Biochemist: Which surface of the target, a bacterial hydrogenase maturation protease, does this nanobody cover?

Target sequence: MSSRGDKLIFGLGNPILSDDSLGIRVVERLMAEHRDNGVVFETGSIGGFRILDVINGFKEVVFVDSTPGENPGSFKKLGLEDLSHSWHLTSPHTINLYTAIHLGNRLGMEMPEDIRIYVMEVNPNQEFGEELSDEVKKNIDSFVEFIKKEELGG

Starting nanobody: QVQLVESGGGLVQAGDSLTLSCAASGRTSSIRDSGWFRQHPGKEREFVASIDSATGSTYYADSVKGRFTISRDDVKNMVYLQMNSLKPEDTAVYYCAALAPIDPSNPYELDVYWGQGTQVTVSS

The predicted pose of the binder on its target:
């Protein structure tokens, strides 16, 4: 068992930008619905050196994010090789997650053995507001259930 | 192409305060994030605090939250770590770090530049 628990589920986004808050909202729902030993739920944004502290000490890390796309409400699971499909992990001002893992290993930090990413497509044009779009609202329950089944045993 | 020099370490008593400084030189405008790490005797380096170069947003490890404050002075190219309410378990070598591009033509390929470290010893 890792020093902080087995698994981190981290919801990415900005809570005041409508569908951009999707990752945060999904993880908040998973957190409210589940009691799992060794699973930690967190939400927020990632930048710079913070990602090292966020992932350090977990065996598995799961990110939940949005991605701009043609089919709002559709969702899928990605591996580390598909990071370009995660809106908040591909900023040019954020350390590359691959680079972060290699840095953490060079420093002797406890880097995760496995990273998985879940994304839902959203409209690329986001507005200020706390309301999700109709397409996301229609599909968010299914997305939550998909992640729950894949990561939390159903 | 970034050089970092720490200063301000020393021997203090539990409950004391201490300020660490980090002077940056070279291509300092390319720095994306600055931070402090520490290495306890016989242990690996651990994250302490960071500050985003663009936004000024700060982030702290749980073990120092509420006691330590990271700040910067862009005119002087300095990053500071104010350490209050020091405990013996804060004893470590403290390293300044900067996240910056290796090559200015590839801003997505970042690495970490390190200082030499400064010793902080907190006696009980």
């Amino acid at each position: 068992m890792s020093s902080r628990g087995d698994k981190l589920i981290f919801g990415l986004g900005n809570p005041i930008l409508s569908d951009d808050s999707l990752g945060i909202r999904v993880v908040e729902r998973l957190m409210a619905e589940h009691r799992d030993n060794g699973v930690v739920f967190e939400t927020g944004s990632i930048g710079g050196f913070r990602i090292l502290d966020v992932i350090n000490g977990f065996k598995e890390v799961v990110f939940v994010d949005s991605t701009p796309g043609e089919n709002p409400g559709s969702f899928k699971k990605l591996g580390l090789e598909d990071l370009s499909h995660s809106w908040h992990l591909t900023s040019p001002h954020t350390i590359n997650l691959y680079t972060a893992i290699h840095l953490g290993n060079r420093l002797g930090m406890e880097m995760p053995e496995d990273i998985r990413i879940y994304v839902m497509e959203v409209n690329p044009n986001q507005e200020f507001g706390e309301e999700l779009s109709d397409e996301v609202k229609k599909n968010i329950d299914s997305f939550v259930e998909f992640i729950k089944k894949e990561e939390l045993g159903g | 192409q970034v050089q970092l020099v720490e200063s301000g370490g020393g021997l203090v008593q539990a409950g004391d305060s201490l300020t660490l400084s980090c002077a940056a030189s070279g291509r300092t405008s390319s720095i994306r994030d600055s931070g402090w790490f520490r290495q306890h005797p016989g242990k690996e380096r651990e994250f302490v605090a960071s500050i985003d170069s663009a936004t000024g947003s700060t982030y702290y490890a749980d073990s120092v939250k509420g006691r330590f404050t990271i700040s910067r002075d862009d005119v002087k190219n300095m990053v500071y770590l104010q350490m209050n309410s020091l405990k013996p378990e804060d004893t470590a070598v403290y390293y300044c770090a900067a996240l910056a591009p290796i090559d200015p033509s590839n801003p997505y390929e970042l690495d970490v530049y390190w200082g030499q470290g400064t010793q902080v010893t907190v006696s009980s």

Structural biologist: Two helical stretches, around Phe49 and Leu107, and the loop from Pro92 to Ile95. Nanobody numbering simply follows the chain. All structures and binding changes here are computed, not measured.

Biochemist: What happens with S50T and Y59W in CDR2, plus L110G in CDR3?

Structural biologist: Predicted affinity is lower than for the starting design, our baseline. Thr50 keeps serine's contact with target Phe49 and adds Arg50. Trp59 still hydrogen-bonds to target Asp53 but no longer packs against it, and Gly110 gives up light contacts with Thr94 and Ile95. Lost packing may outweigh the gain.

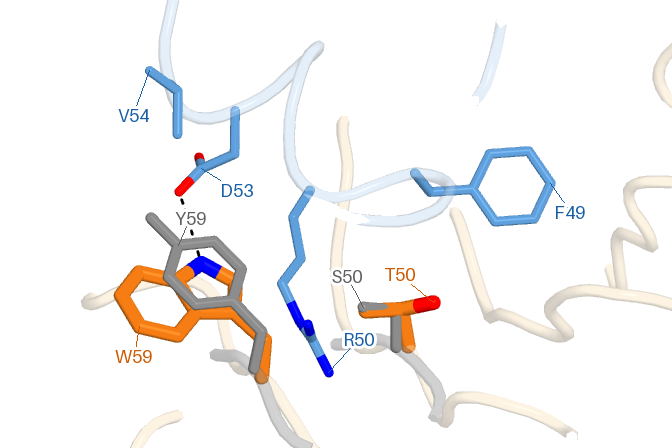
Y59W and S50T near target Phe49, Arg50 and Asp53, with old side chains gray, new ones orange and target residues blue. Each close-up shows one of several predicted models, with close polar atoms joined by dashes; the text counts only contacts that most of the models share.

Biochemist: And G35L, in CDR1?

Structural biologist: The calculation strongly disfavors it and finds no reliable pose. Gly35 just grazes target Phe49, so a leucine probably takes space the ring needs.

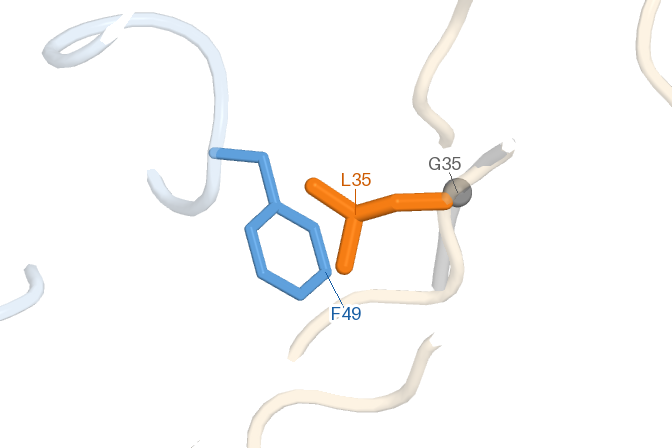
G35L overlaid on the baseline pose beside target Phe49.

Biochemist: How about D33I, Y59Q and A97Y, one in each CDR?

Structural biologist: Predicted affinity is far lower, with no trustworthy complex. Isoleucine cannot make Asp33's hydrogen bond to the target's Phe49 backbone, glutamine removes a ring lying against Arg50 and Asp53, and tyrosine adds bulk where Ala97 meets Phe49. Any could be responsible.

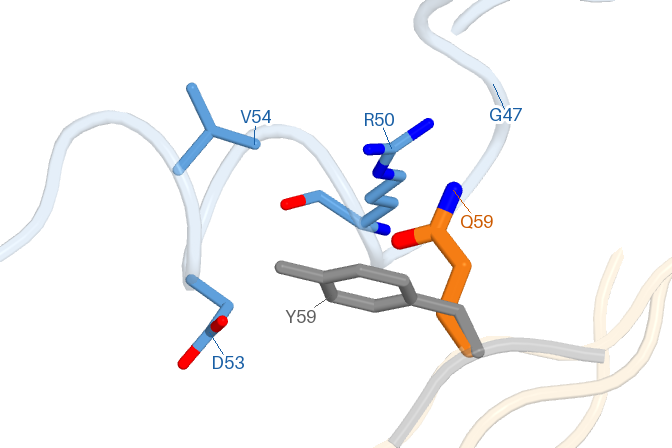
Y59Q overlaid on the baseline pose near target Arg50 and Asp53.

Biochemist: What about D33Q, L99Y and L110F?

Structural biologist: This mutant is heavily disfavored, and its placement is uncertain. The nanobody's Asp33 and Leu99 both rest against target Gly48 and Phe49, while Leu110 skims Thr94 and Ile95. All three side chains grow, which may overcrowd the site.

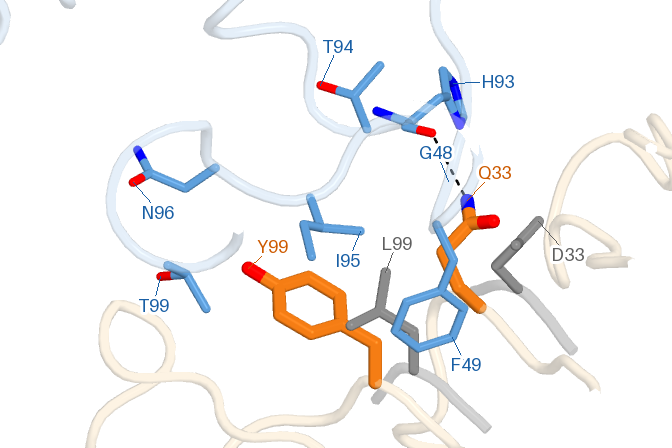
L99Y and D33Q near target Gly48, Phe49 and Ile95.

Biochemist: Suppose CDR3 takes L99A, N106D and E109D.

Structural biologist: The calculation favors that, and all three enter the baseline. Leu99 touched target Gly48, Phe49 and Ile95, whereas Ala99 touches only Phe49. Asp109 forms a salt bridge with target Arg106 that glutamate lacked, and nanobody residue 106 has no lasting contact either way. The pose shifts, bringing framework Phe47 against target Arg50. Better seating and charge pairing are both plausible causes.

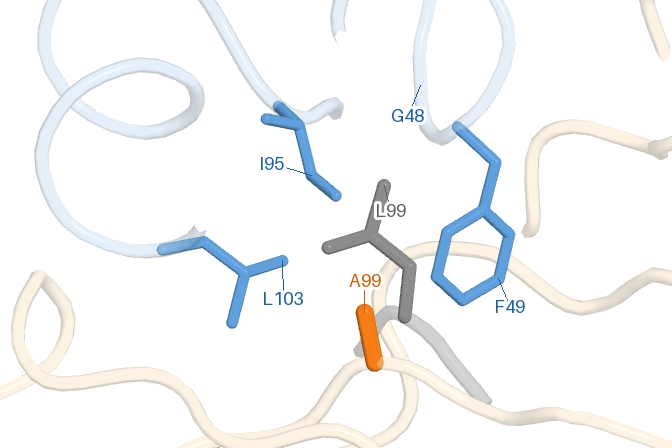
L99A beside target Gly48, Phe49 and Ile95.

Biochemist: What do A99P, I102Q and V112F do in that same loop?

Structural biologist: They give much lower predicted affinity and no dependable pose. Ala99 and Val112 both touch target Phe49, where proline's rigid backbone or another aromatic ring may fit badly. Gln102 also replaces a hydrophobic side chain that leaned on target Arg106.

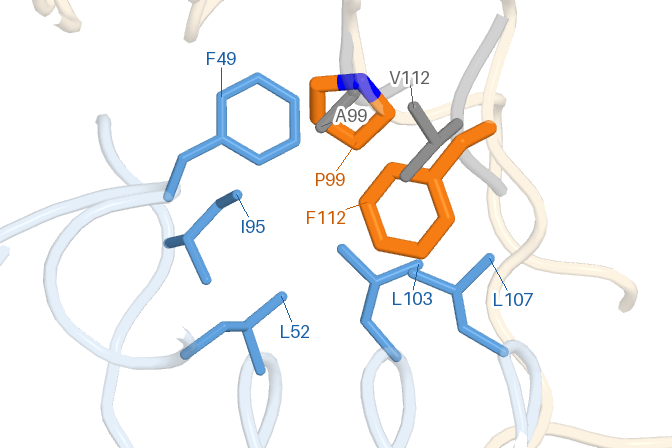
V112F and A99P overlaid on the baseline pose near target Phe49, Leu103 and Leu107.

Biochemist: And V112A alone?

Structural biologist: Predicted affinity is higher, so Ala112 is carried forward. Valine touched target Phe49, Leu103 and Leu107, while alanine keeps only Leu107. Lost contacts don't explain a gain, but a smaller side chain may let this hydrophobic patch settle more comfortably.

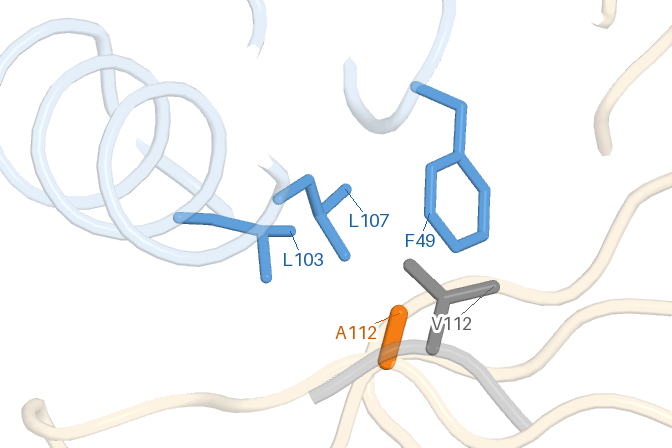
V112A facing target Phe49, Leu103 and Leu107.

Biochemist: How does D52N in CDR2 fare with D103S, D109I and D111K in CDR3?

Structural biologist: It is sharply disfavored, leaving no credible pose. Ile109 cannot keep the salt bridge to target Arg106, and Lys111 puts a positive charge where aspartate lay against that arginine, so electrostatics is a reasonable suspect. The nanobody's Asp52 only brushed target His93 and Thr94, and its Asp103 had no stable contact.

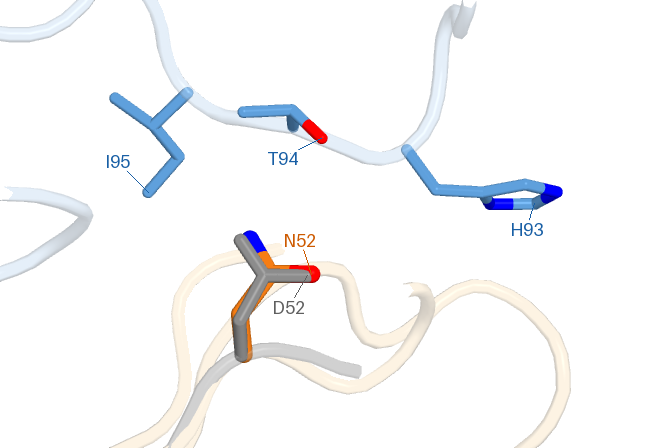
D52N overlaid on the baseline pose near target His93 and Thr94.

Biochemist: Take R32A and G35V in CDR1, with Y59R and A99L.

Structural biologist: Predicted affinity is much lower, and the complex cannot be placed reliably. Ala32 loses arginine's hydrogen bond to the target's Pro92 backbone. Arg59 replaces a ring spanning target Ser45 to Gly47 and brings like charge toward Arg50. Val35 and Leu99 both add bulk beside Phe49. These effects can't be separated.

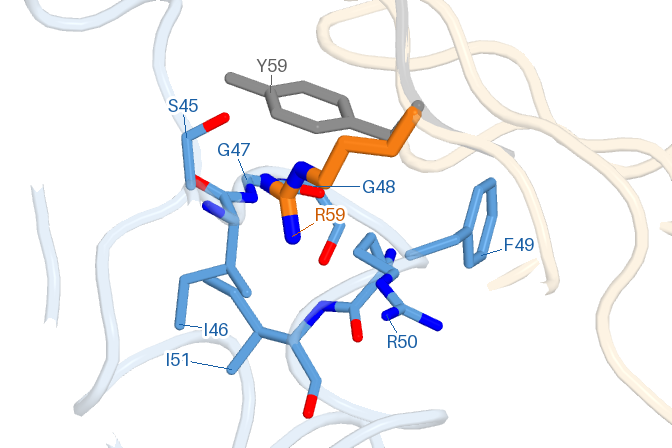
Y59R overlaid on the baseline pose near target Ile46, Gly47 and Arg50.

Biochemist: What of R32Y with A99L, D109E and A112V?

Structural biologist: The calculation disfavors it by a wide margin. Tyr32 scarcely reaches target Pro92 and His93, losing arginine's hydrogen bond, and Glu109 drops the Arg106 salt bridge. Leu99 and Val112 regain their old contacts around Phe49 as the pose shifts, so touching more of that patch is no guarantee of improvement.

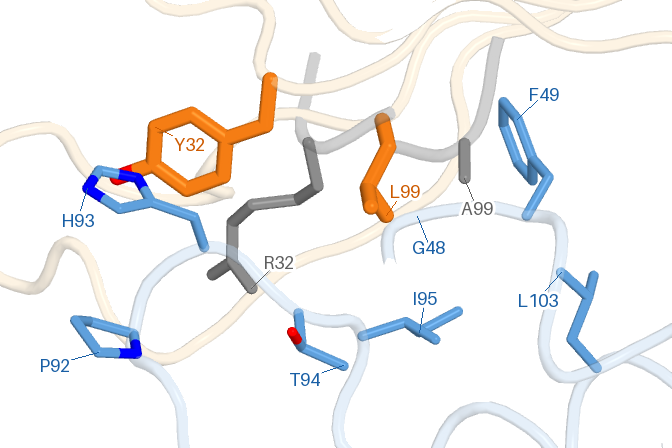
A99L and R32Y near target Phe49, Pro92 and His93.

Biochemist: And D33E by itself?

Structural biologist: Predicted affinity is essentially unchanged, and the baseline stays. The longer acid keeps the hydrogen bond to the target's Phe49 backbone and adds one to Thr94. But it leaves Ile95, and the shifted pose costs Tyr59 its bond to the target's Ile46 backbone. Gains and losses seem to cancel.

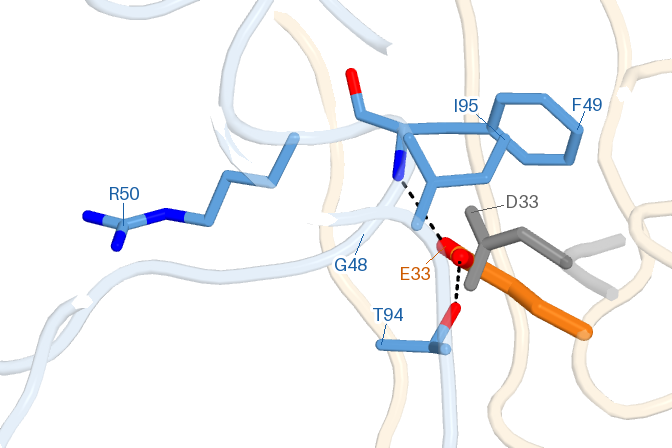
D33E near target Phe49, Thr94 and Ile95.

Biochemist: What comes of R32E, D33N, D52P and Y59L?

Structural biologist: They are strongly disfavored, with no convincing pose. Glu32 reverses the charge that met the target's Pro92 backbone, and Asn33 neutralizes the acid at the Phe49 backbone. Leu59 cannot hydrogen-bond to Ile46 as tyrosine did, and Pro52 may distort CDR2 near target His93. No single culprit is identifiable.

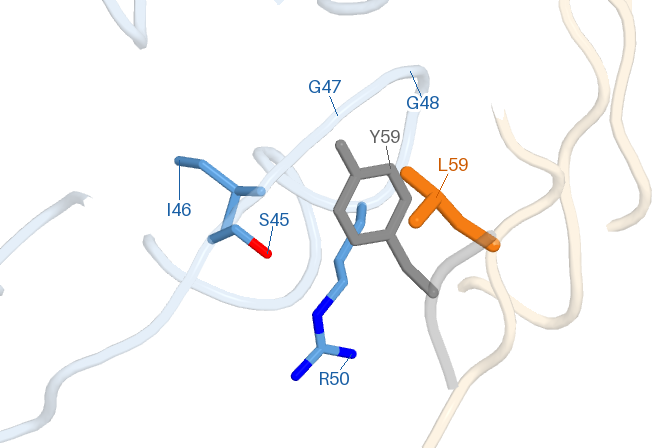
Y59L near target Ser45, Ile46 and Arg50.

Biochemist: What does A99V do alone?

Structural biologist: Predicted affinity is far lower. Valine still touches target Phe49, but the pose moves, and the nanobody's Arg32 and Asp33 both lose Ile95, despite a new salt bridge from Asp111 to target Arg106. I infer that a branched side chain here pushes the partners out of register.

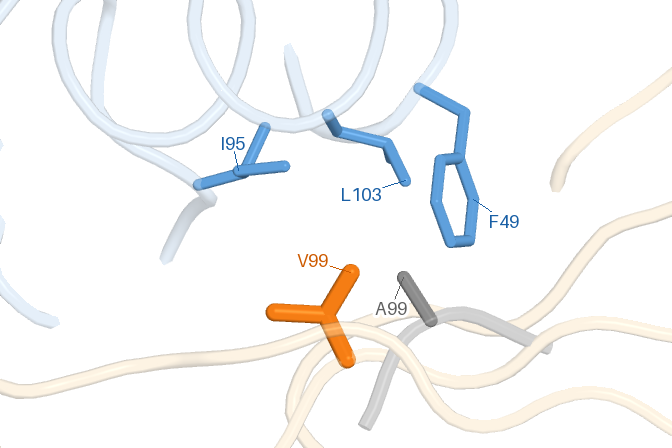
A99V beside target Phe49, Ile95 and Leu103.

Biochemist: How about D33E and S34D, with Y59P and L110I?

Structural biologist: This mutant is favored and becomes the baseline. Glu33 again hydrogen-bonds to target Thr94, while Asp34, like serine, hardly touches Phe49. Pro59 keeps only Arg50 from tyrosine's contacts, and Ile110 lies against Thr94 and Ile95 rather than Ile95 and Thr99. In the shifted pose, Arg32 hydrogen-bonds to target His93, though Asp109 loses its salt bridge. D33E alone was neutral, so the gain presumably needs at least one of the other mutations.

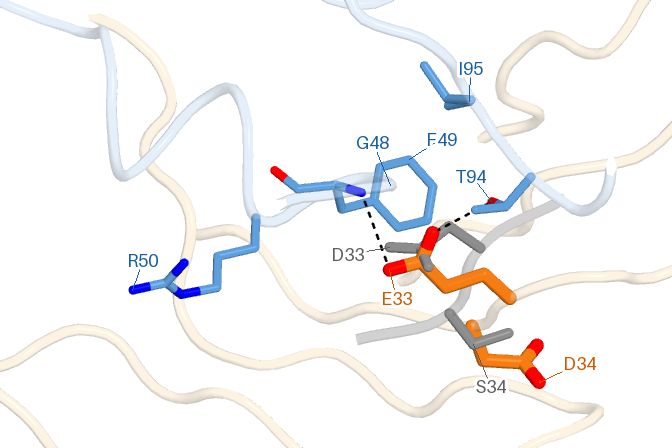
D33E and S34D near target Gly48, Phe49 and Thr94.

Biochemist: And R32Q, D34S, T55S and A99L?

Structural biologist: Much lower affinity is predicted. Gln32 loses arginine's hold on target His93 and Thr94, and hydrogen bonds to that loop from Glu33, Asp52 and Ser53 vanish too. Leu99 adds contact with target Gly48, while positions 34 and 55 show no contact change. Release of the loop probably matters, whichever mutation triggers it.

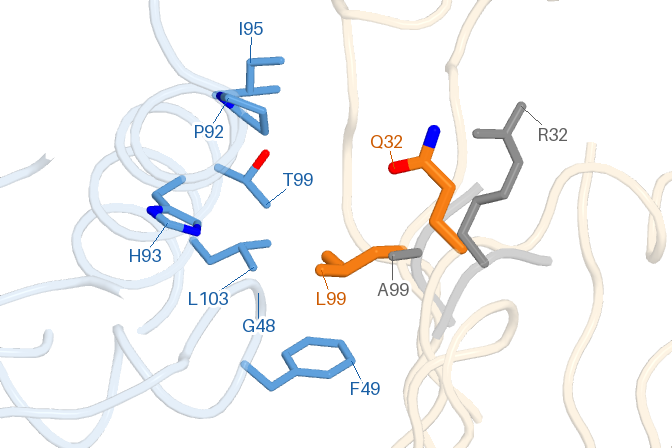
A99L and R32Q near target Gly48, Phe49 and His93.

Biochemist: Which design comes out best overall?

Structural biologist: The one carrying D33E, S34D, Y59P, L99A, N106D, E109D, L110I and V112A. Its modelled interface is confident, and its predicted affinity is far above the start's.

Final nanobody: QVQLVESGGGLVQAGDSLTLSCAASGRTSSIREDGWFRQHPGKEREFVASIDSATGSTPYADSVKGRFTISRDDVKNMVYLQMNSLKPEDTAVYYCAAAAPIDPSDPYDIDAYWGQGTQVTVSS

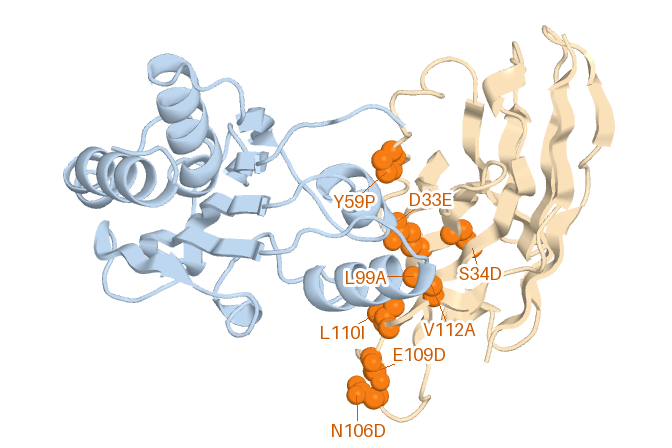
The final complex, target pale blue and nanobody pale orange, with side chains that differ from the start as orange spheres.

Biochemist: So what does this target want from a binder?

Structural biologist: The predictions favor room around target Phe49. The nanobody's Gly35, Ala97, Ala99 and Ala112 provide it, while framework Phe37, Phe47 and Trp114 cover the surrounding hydrophobic surface. Single mutations support staying small at 35, 99 and 112; the case at 97 is less direct.

At the edges, they favor hydrogen bonding: Arg32, Asp52 and Ser53 to target His93, and an acid at 33 to the Phe49 backbone. An acidic CDR3 residue, Asp111 in the final design, pairs with target Arg106. Ile110 lies against the target's loop, and position 59 need not be aromatic.

Avoid bulk beside Phe49. Be wary too of replacing Arg32 or stripping the acids near target Arg106, although those warnings rest only on combined mutations.